# Minibinder variants against a putative acetyltransferase from Oscillatoria

Target, a putative acetyltransferase from Oscillatoria: MIKIIQRNVTPDEADLLVKEIQGTPYIVGYSRKEWLQAENIRIAEDDNGHFMGVSLNSDFGQNWTKIAVLYVREDYRGQGVGKRLFYAAIEEAIARNRNIYTISANPVVIQMIHDLGFATFPGFFSFPENLQKHRASIYRHTLKWLTNFYRIQEIIRKHYVYKLKEDFVYAIRLV

Starting binder: DDEELRAEIRRQMRRIRRLMVRLDAMLAGQGGNEEDRAEIERLMRELFSALIEFYHLVYERRRRRRRRRRRR

Predicted starting complex, target first:
């Protein structure tokens, strides 16, 4: 029923992702150009090849992978697609022996984070003592990630449109 | 275009650049000490504020340009 495939998105899929993710409160999106250039993407498809959802892994620093996007199209929600994509994204990073970083406000994803034993914290600056030595890598990544006009525009737009009162969970898994 | 608006955009760009350079240097020389931690957090918060300000100014400039083109 659900097939998870590592492949690039098509131009039509990039257009679809930009538009649909703009309509979500929690996912800070990537531009069309960024989607077309991204290479560490997992696609969920049904048996007929219909595009159901995507996950994007983004490497940073020496040994880190961020699970940067986890998105399931509205028509395919509630079928375990997001869970399949999330586990596949984690398995890819584990197979490469990389530390994992992710942020979520989605309760289903947060439960999976806890079930997999990730270390979690409630604020960007609230690193637990045993993780403090890793904050530089994540802060430097965040600086680079924020130096993108499309992304800053989307962060601010979503703040005003969705009245950002989200309880984000920051999560790290060390090798 | 409003010269004061352009000047303010340049001012925020310089502020952002200075913050980025300083943060990159501090993060590259990262020690675990509490003093550096607090200063890094302060500068990161200041950077987030400067980025928000910069976006609002750039958005205002785009709005003025679109209004001027429509009048012509």
């Amino acid at each position: 029923m659900i097939k998870i495939i590592q492949r690039n998105v098509t131009p039509d899929e990039a257009d679809l992702l930009v538009k649909e993710i703009q309509g979500t409160p929690y996912i800070v999106g990537y531009s069309r150009k960024e989607w077309l250039q991204a290479e560490n993407i997992r696609i969920a498809e049904d048996d007929n090849g219909h595009f159901m959802g995507v996950s994007l892994n983004s490497d940073f620093g020496q040994n880190w992978t961020k699970i940067a996007v986890l998105y399931v199209r509205e028509d395919y929600r509630g079928q375990g697609v997001g869970k399949r994509l999330f586990y596949a994204a984690i398995e890819e990073a584990i197979a490469r022996n990389r530390n994992i970083y992710t942020i979520s406000a989605n309760p289903v994803v947060i439960q999976m984070i806890h079930d997999l034993g990730f270390a979690t914290f409630p604020g960007f600056f609230s690193f637990p003592e045993n993780l403090q030595k890793h904050r530089a890598s994540i802060y430097r990544h965040t600086l680079k990630w924020l130096t993108n006009f499309y992304r800053i525009q989307e962060i601010i737009r979503k703040h005003y449109v969705y009245k950002l009162k989200e309880d984000f969970v920051y999560a790290i898994r060390l090798v | 275009d409003d010269e004061e608006l352009r000047a303010e955009i340049r001012r925020q760009m310089r502020r952002i650049r200075r913050l980025m350079v300083r943060l990159d240097a501090m993060l590259a020389g990262q020690g675990g000490n509490e003093e550096d931690r607090a200063e890094i957090e302060r500068l990161m918060r200041e950077l987030f504020s400067a980025l928000i300000e910069f976006y609002h100014l750039v958005y205002e400039r785009r709005r003025r340009r679109r209004r001027r083109r429509r009048r012509r």

All structures and binding effects described here are computed predictions, and none has been measured.

Variant 1. With L27Y, F48V and R62Q in the starting binder, which is the first template, predicted affinity falls sharply. In the template, L27 rests on target A136, Y139 and R140, F48 lies against target F124 and F125, and R62 grazes target Q153. The variant cannot be placed reliably, so crowding by tyrosine and lost aromatic packing with valine are only possible causes.

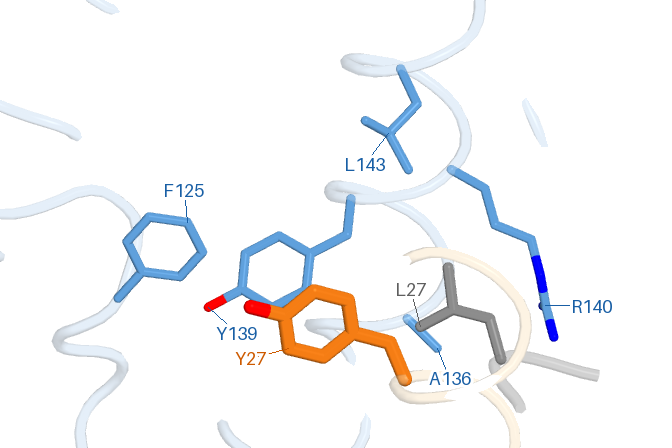
Binder edit L27Y, with the old side chain gray, the new one orange, and target F125, A136, Y139, R140 and L143 blue. Throughout, dashed lines are the polar contacts of just the one model drawn; only those that persist from model to model count as bonds in the text.

Variant 2. R37Q, E41F and R62W bring a large fall in predicted affinity. Template R37 contacts target Q132 and R135, while E41 meets target F125. Three charged side chains become neutral, two of them bulky, but no dependable binding mode emerges to show which matters.

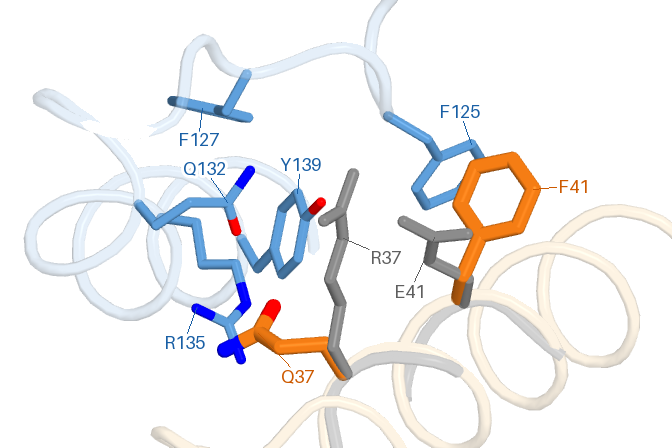
R37Q and E41F laid onto the template's pose, with target F125, Q132, R135 and Y139.

Variant 3. After Q30Y, L51R and Y55T, predicted affinity falls steeply. Binder Q30 only brushes target A136, but L51 and Y55 cover target I152 and I156, respectively. A charge and a shorter side chain probably suit this nonpolar surface poorly, although the new contacts are uncertain.

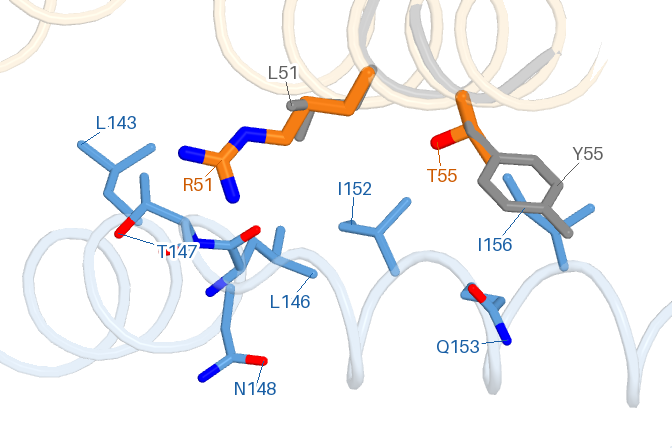
Y55T and L51R laid onto the template's pose, with target L146, I152, Q153 and I156.

Variant 4. L27K, A28G and Y55H send predicted affinity far below the template's. The complex is too uncertain to interpret. Lysine adds a positive charge where leucine meets target R140, glycine may loosen the binder's first helix, and histidine offers target I156 a more polar ring.

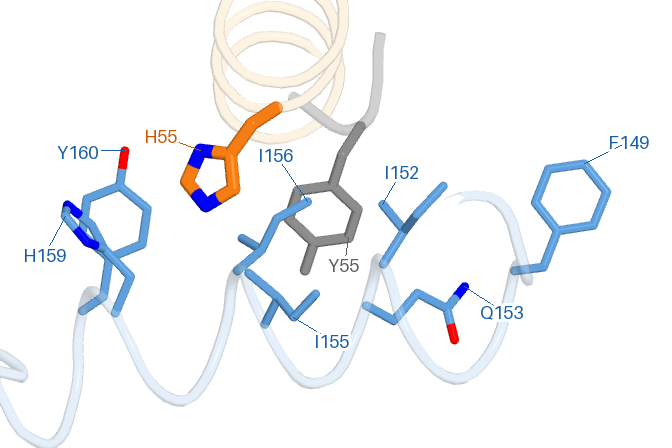
Y55H with target F149, I152, I156 and Y160.

Variant 5. The edits are N33H, E41I and I52Y, and predicted affinity falls. Binder position 33 still grazes target R135, position 41 still meets target F125, and Y52 reaches target H159 where isoleucine has no lasting partner. These contacts do not explain the fall, though losing the glutamate's charge might contribute.

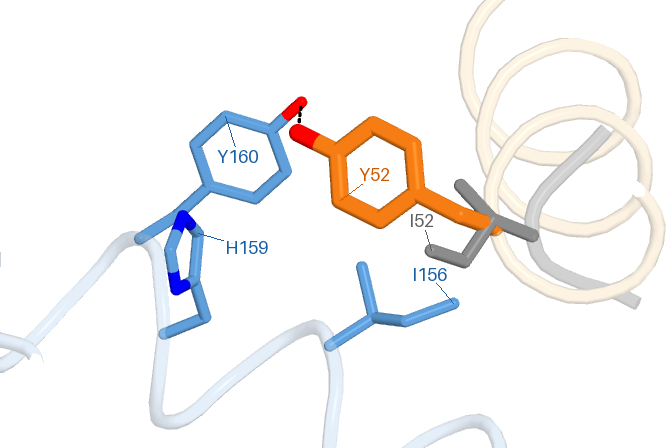
I52Y with target I156, H159 and Y160.

Variant 6. Combining A28F, I52F and Y55F makes predicted affinity fall a long way. In the template, A28 scarcely reaches target R140, I52 has no regular partner, and Y55 sits on target I156. The added rings at 28 and 52 may be hard to accommodate, but without a reliable complex the cause stays open.

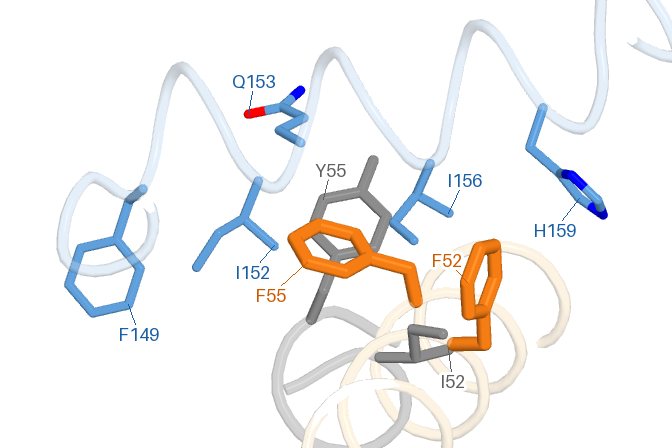
Y55F and I52F with target F149, I152, I156 and H159.

Variant 7. With E41A, R45M and Y55H, the fall in predicted affinity is again large. The edits replace two binder side chains that touch target F125 and one that touches target I156, and the binder's placement becomes uncertain. Y55H is shared with variant 4, which casts suspicion on it without isolating it.

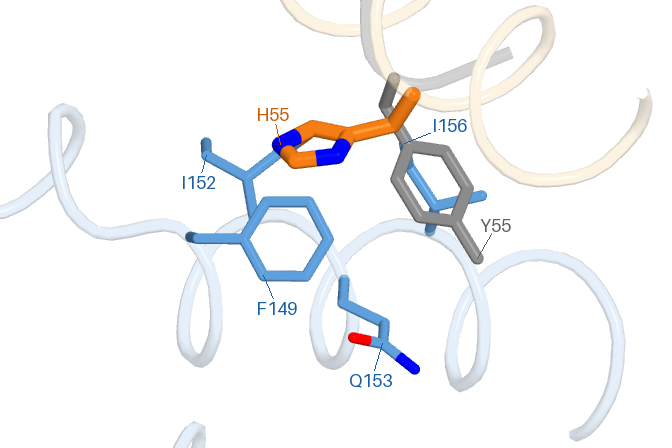
Y55H with target F149, I152, Q153 and I156.

Variant 8. M20N, L27W and R62L make predicted affinity fall. The binder sits differently: N20 hydrogen-bonds to target R140 in place of methionine's packing against target T147, and L62 loses a faint contact with target Q153. W27 keeps target A136 and R140 but exchanges Y139 for S137. The bulky ring and the polar asparagine may each disturb the first helix's original fit.

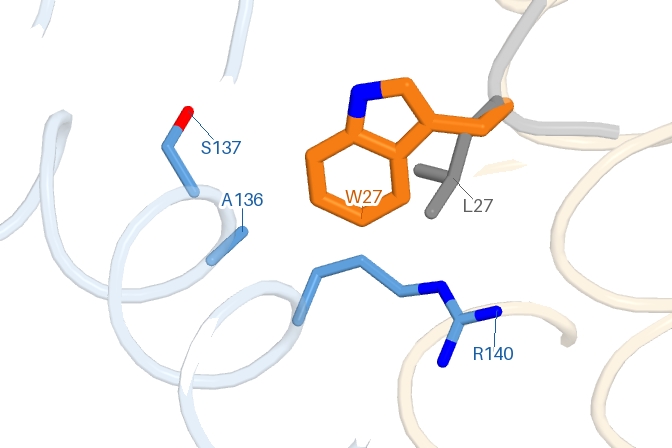
L27W with target A136, S137 and R140, the template laid onto the new pose.

Variant 9. Under Q30E, E41Y and R45V, predicted affinity falls heavily. Template Q30 skims target A136, and E41 and R45 both lean on target F125. No trustworthy arrangement is found for the variant. Valine's short reach and poor helix propensity could contribute, as could losing E41.

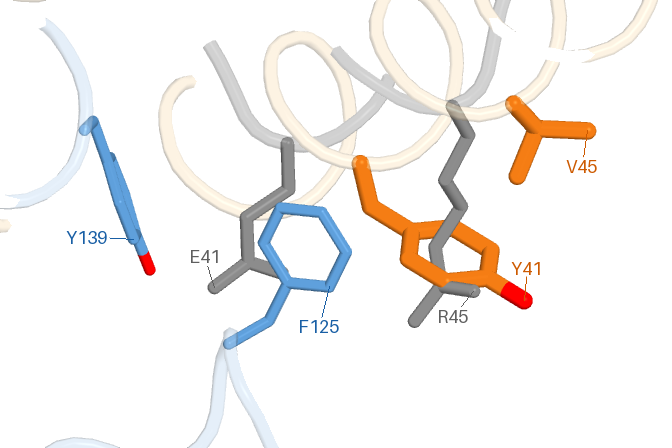
E41Y and R45V with target F125 and Y139.

Variant 10. Y59F alone leaves predicted affinity essentially unchanged. Neither ring holds a lasting contact with the target, so the hydroxyl presumably matters little here. Elsewhere, binder R62 gains a hydrogen bond to target Q153 and binder R37 loses target Q132. The starting binder remains the template.

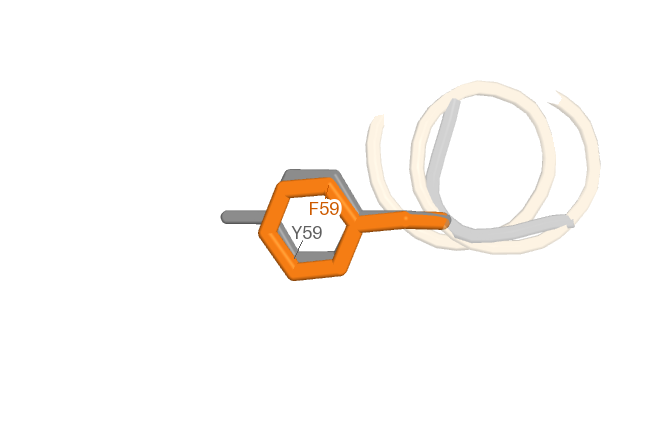
Y59F, the template laid onto the new pose, with no target residue near enough to draw.

Variant 11. With the single edit R37F, predicted affinity rises sharply. The arginine, early in the binder's second helix, contacts target Q132 and R135, whereas phenylalanine lies against target R135, A136 and Y139. Binder E41 also gains a salt bridge to R135, plus packing and a hydrogen bond with Y139. The ring probably helps both by adding nonpolar contact and by removing a positive charge beside R135. This variant becomes the template.

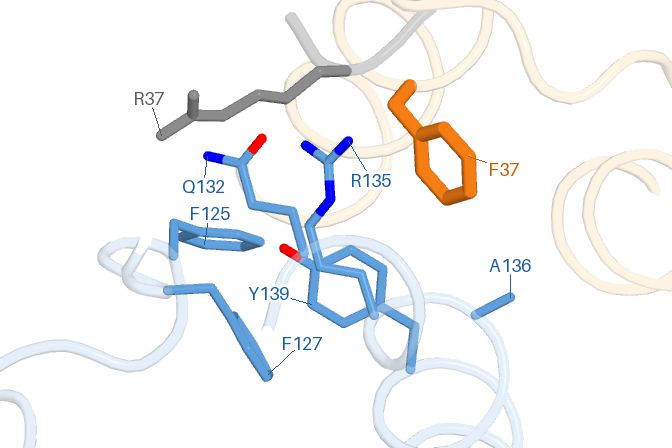
R37F with target Q132, R135, A136 and Y139.

Variant 12. G32I, M44F and Y55F produce a further rise in predicted affinity. Binder F44 keeps methionine's partners, target F124, F125, Y139 and L143, and a ring may fit this largely aromatic patch better. F55 holds target I156 while trading Q153 for Y160. In the binder's loop, I32 newly brushes target A136 and R140, while binder L27 loses A136. No edit can be credited alone, and all three join the template.

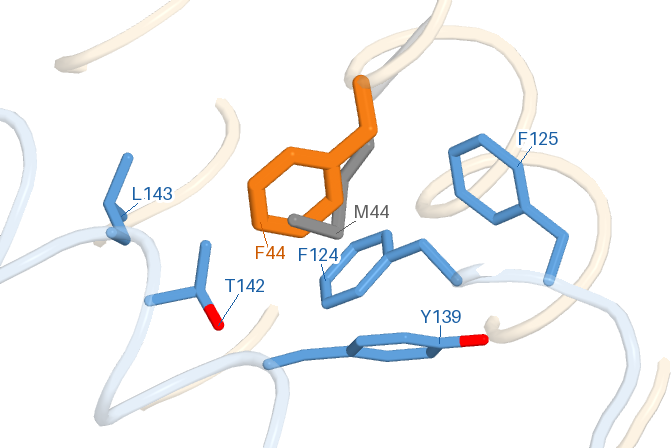
M44F with target F124, F125, Y139 and L143.

Variant 13. On adding R18S, H56T and Y59F, predicted affinity rises. Binder position 18 has no steady contact before or after, and T56 preserves histidine's hydrogen bond to target Y160. In this template Y59 already touches Y160, and F59 extends across target Q153, I156 and R157 as well. Binder M13, L51 and F55 gain target F149, though F55 leaves Y160. The contrast with variant 10 suggests that any benefit of Y59F depends on its surroundings. All three edits are carried forward.

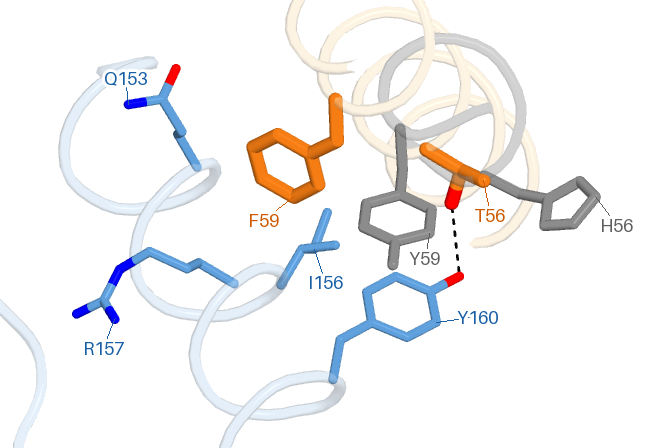
Y59F and H56T with target Q153, I156, R157 and Y160.

Variant 14. M13L, L27R and R45H cause a steep fall in predicted affinity. Template L27 lies against target Y139 and R140, with a backbone hydrogen bond to the latter. R27 instead touches target A136 and puts its positive charge near R140, a likely source of repulsion. L13 adds target T147 and N148 to F149, and H45 retains target F125. The binder shifts: its R6 and I9 reach F149, while its M20, L23 and I40 lose target L146, L143 and Y139, respectively. The template is kept.

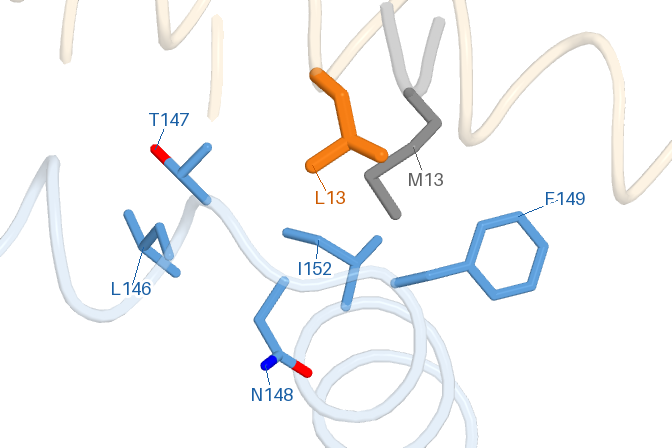
M13L with target T147, N148 and F149, the template laid onto the new pose.

Variant 15. With F44M, L51Y and F54P, predicted affinity falls. Binder M44 stays on the aromatic patch but swaps target L143 for T142. Y51 hydrogen-bonds to the backbone of target L146, yet positions 51, 54 and 55 all lose target F149, and F55 also loses target I152 and Q153. The lost packing and a proline within the second helix are both plausible causes. None of these edits is kept.

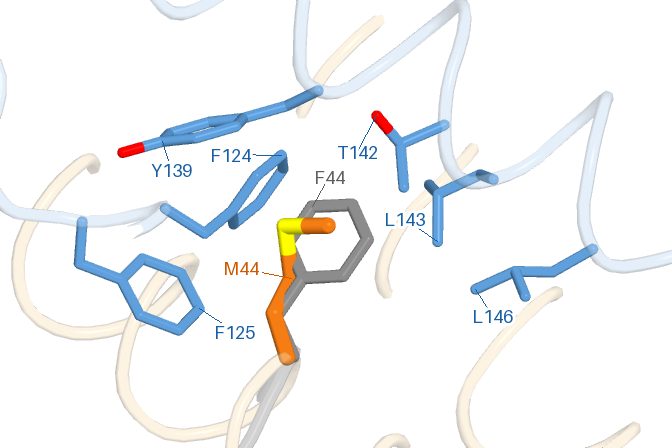
F44M with target F124, F125, Y139, T142 and L143.

The best design overall is variant 13, with a confidently modelled interface and a predicted affinity far above the starting binder's. It carries R18S, G32I, R37F, M44F, Y55F, H56T and Y59F.

Final binder: DDEELRAEIRRQMRRIRSLMVRLDAMLAGQGINEEDFAEIERLFRELFSALIEFFTLVFERRRRRRRRRRRR

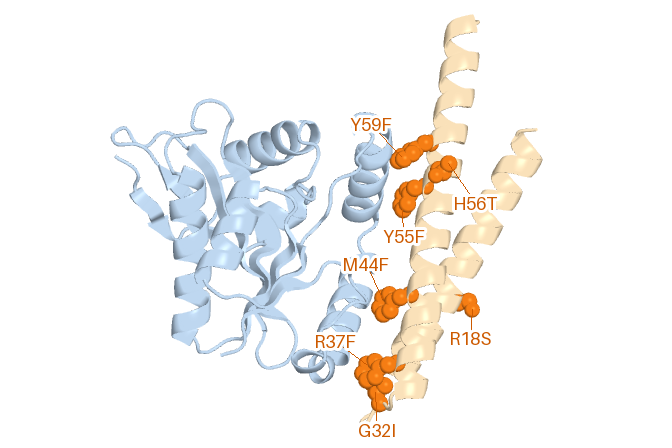
The final complex, with the target pale blue, the binder pale orange, and side chains that differ from the start as orange spheres.

Against this target, the predictions favor a second helix with a phenylalanine-rich face. The clearest case is binder F37 against target R135, A136 and Y139, with binder E41 supplying a salt bridge to R135 and a hydrogen bond to Y139. Binder F44 and F48 cover target F124 and F125, while L51, F54, F55 and F59 line the target helix from L146 to Y160. Polar T56 and R62 hydrogen-bond to target Y160 and Q153, respectively. On the binder's first helix, nonpolar M13, M20, L23 and L27 complete the interface.

The predictions disfavor variants with a positive charge or large ring at binder position 27, without glutamate at 41, with arginine or tyrosine at 51, with histidine or threonine at 55, or with proline inside the second helix. Each of these edits comes with others, so these cautions are less certain than the predicted benefit of phenylalanine at 37.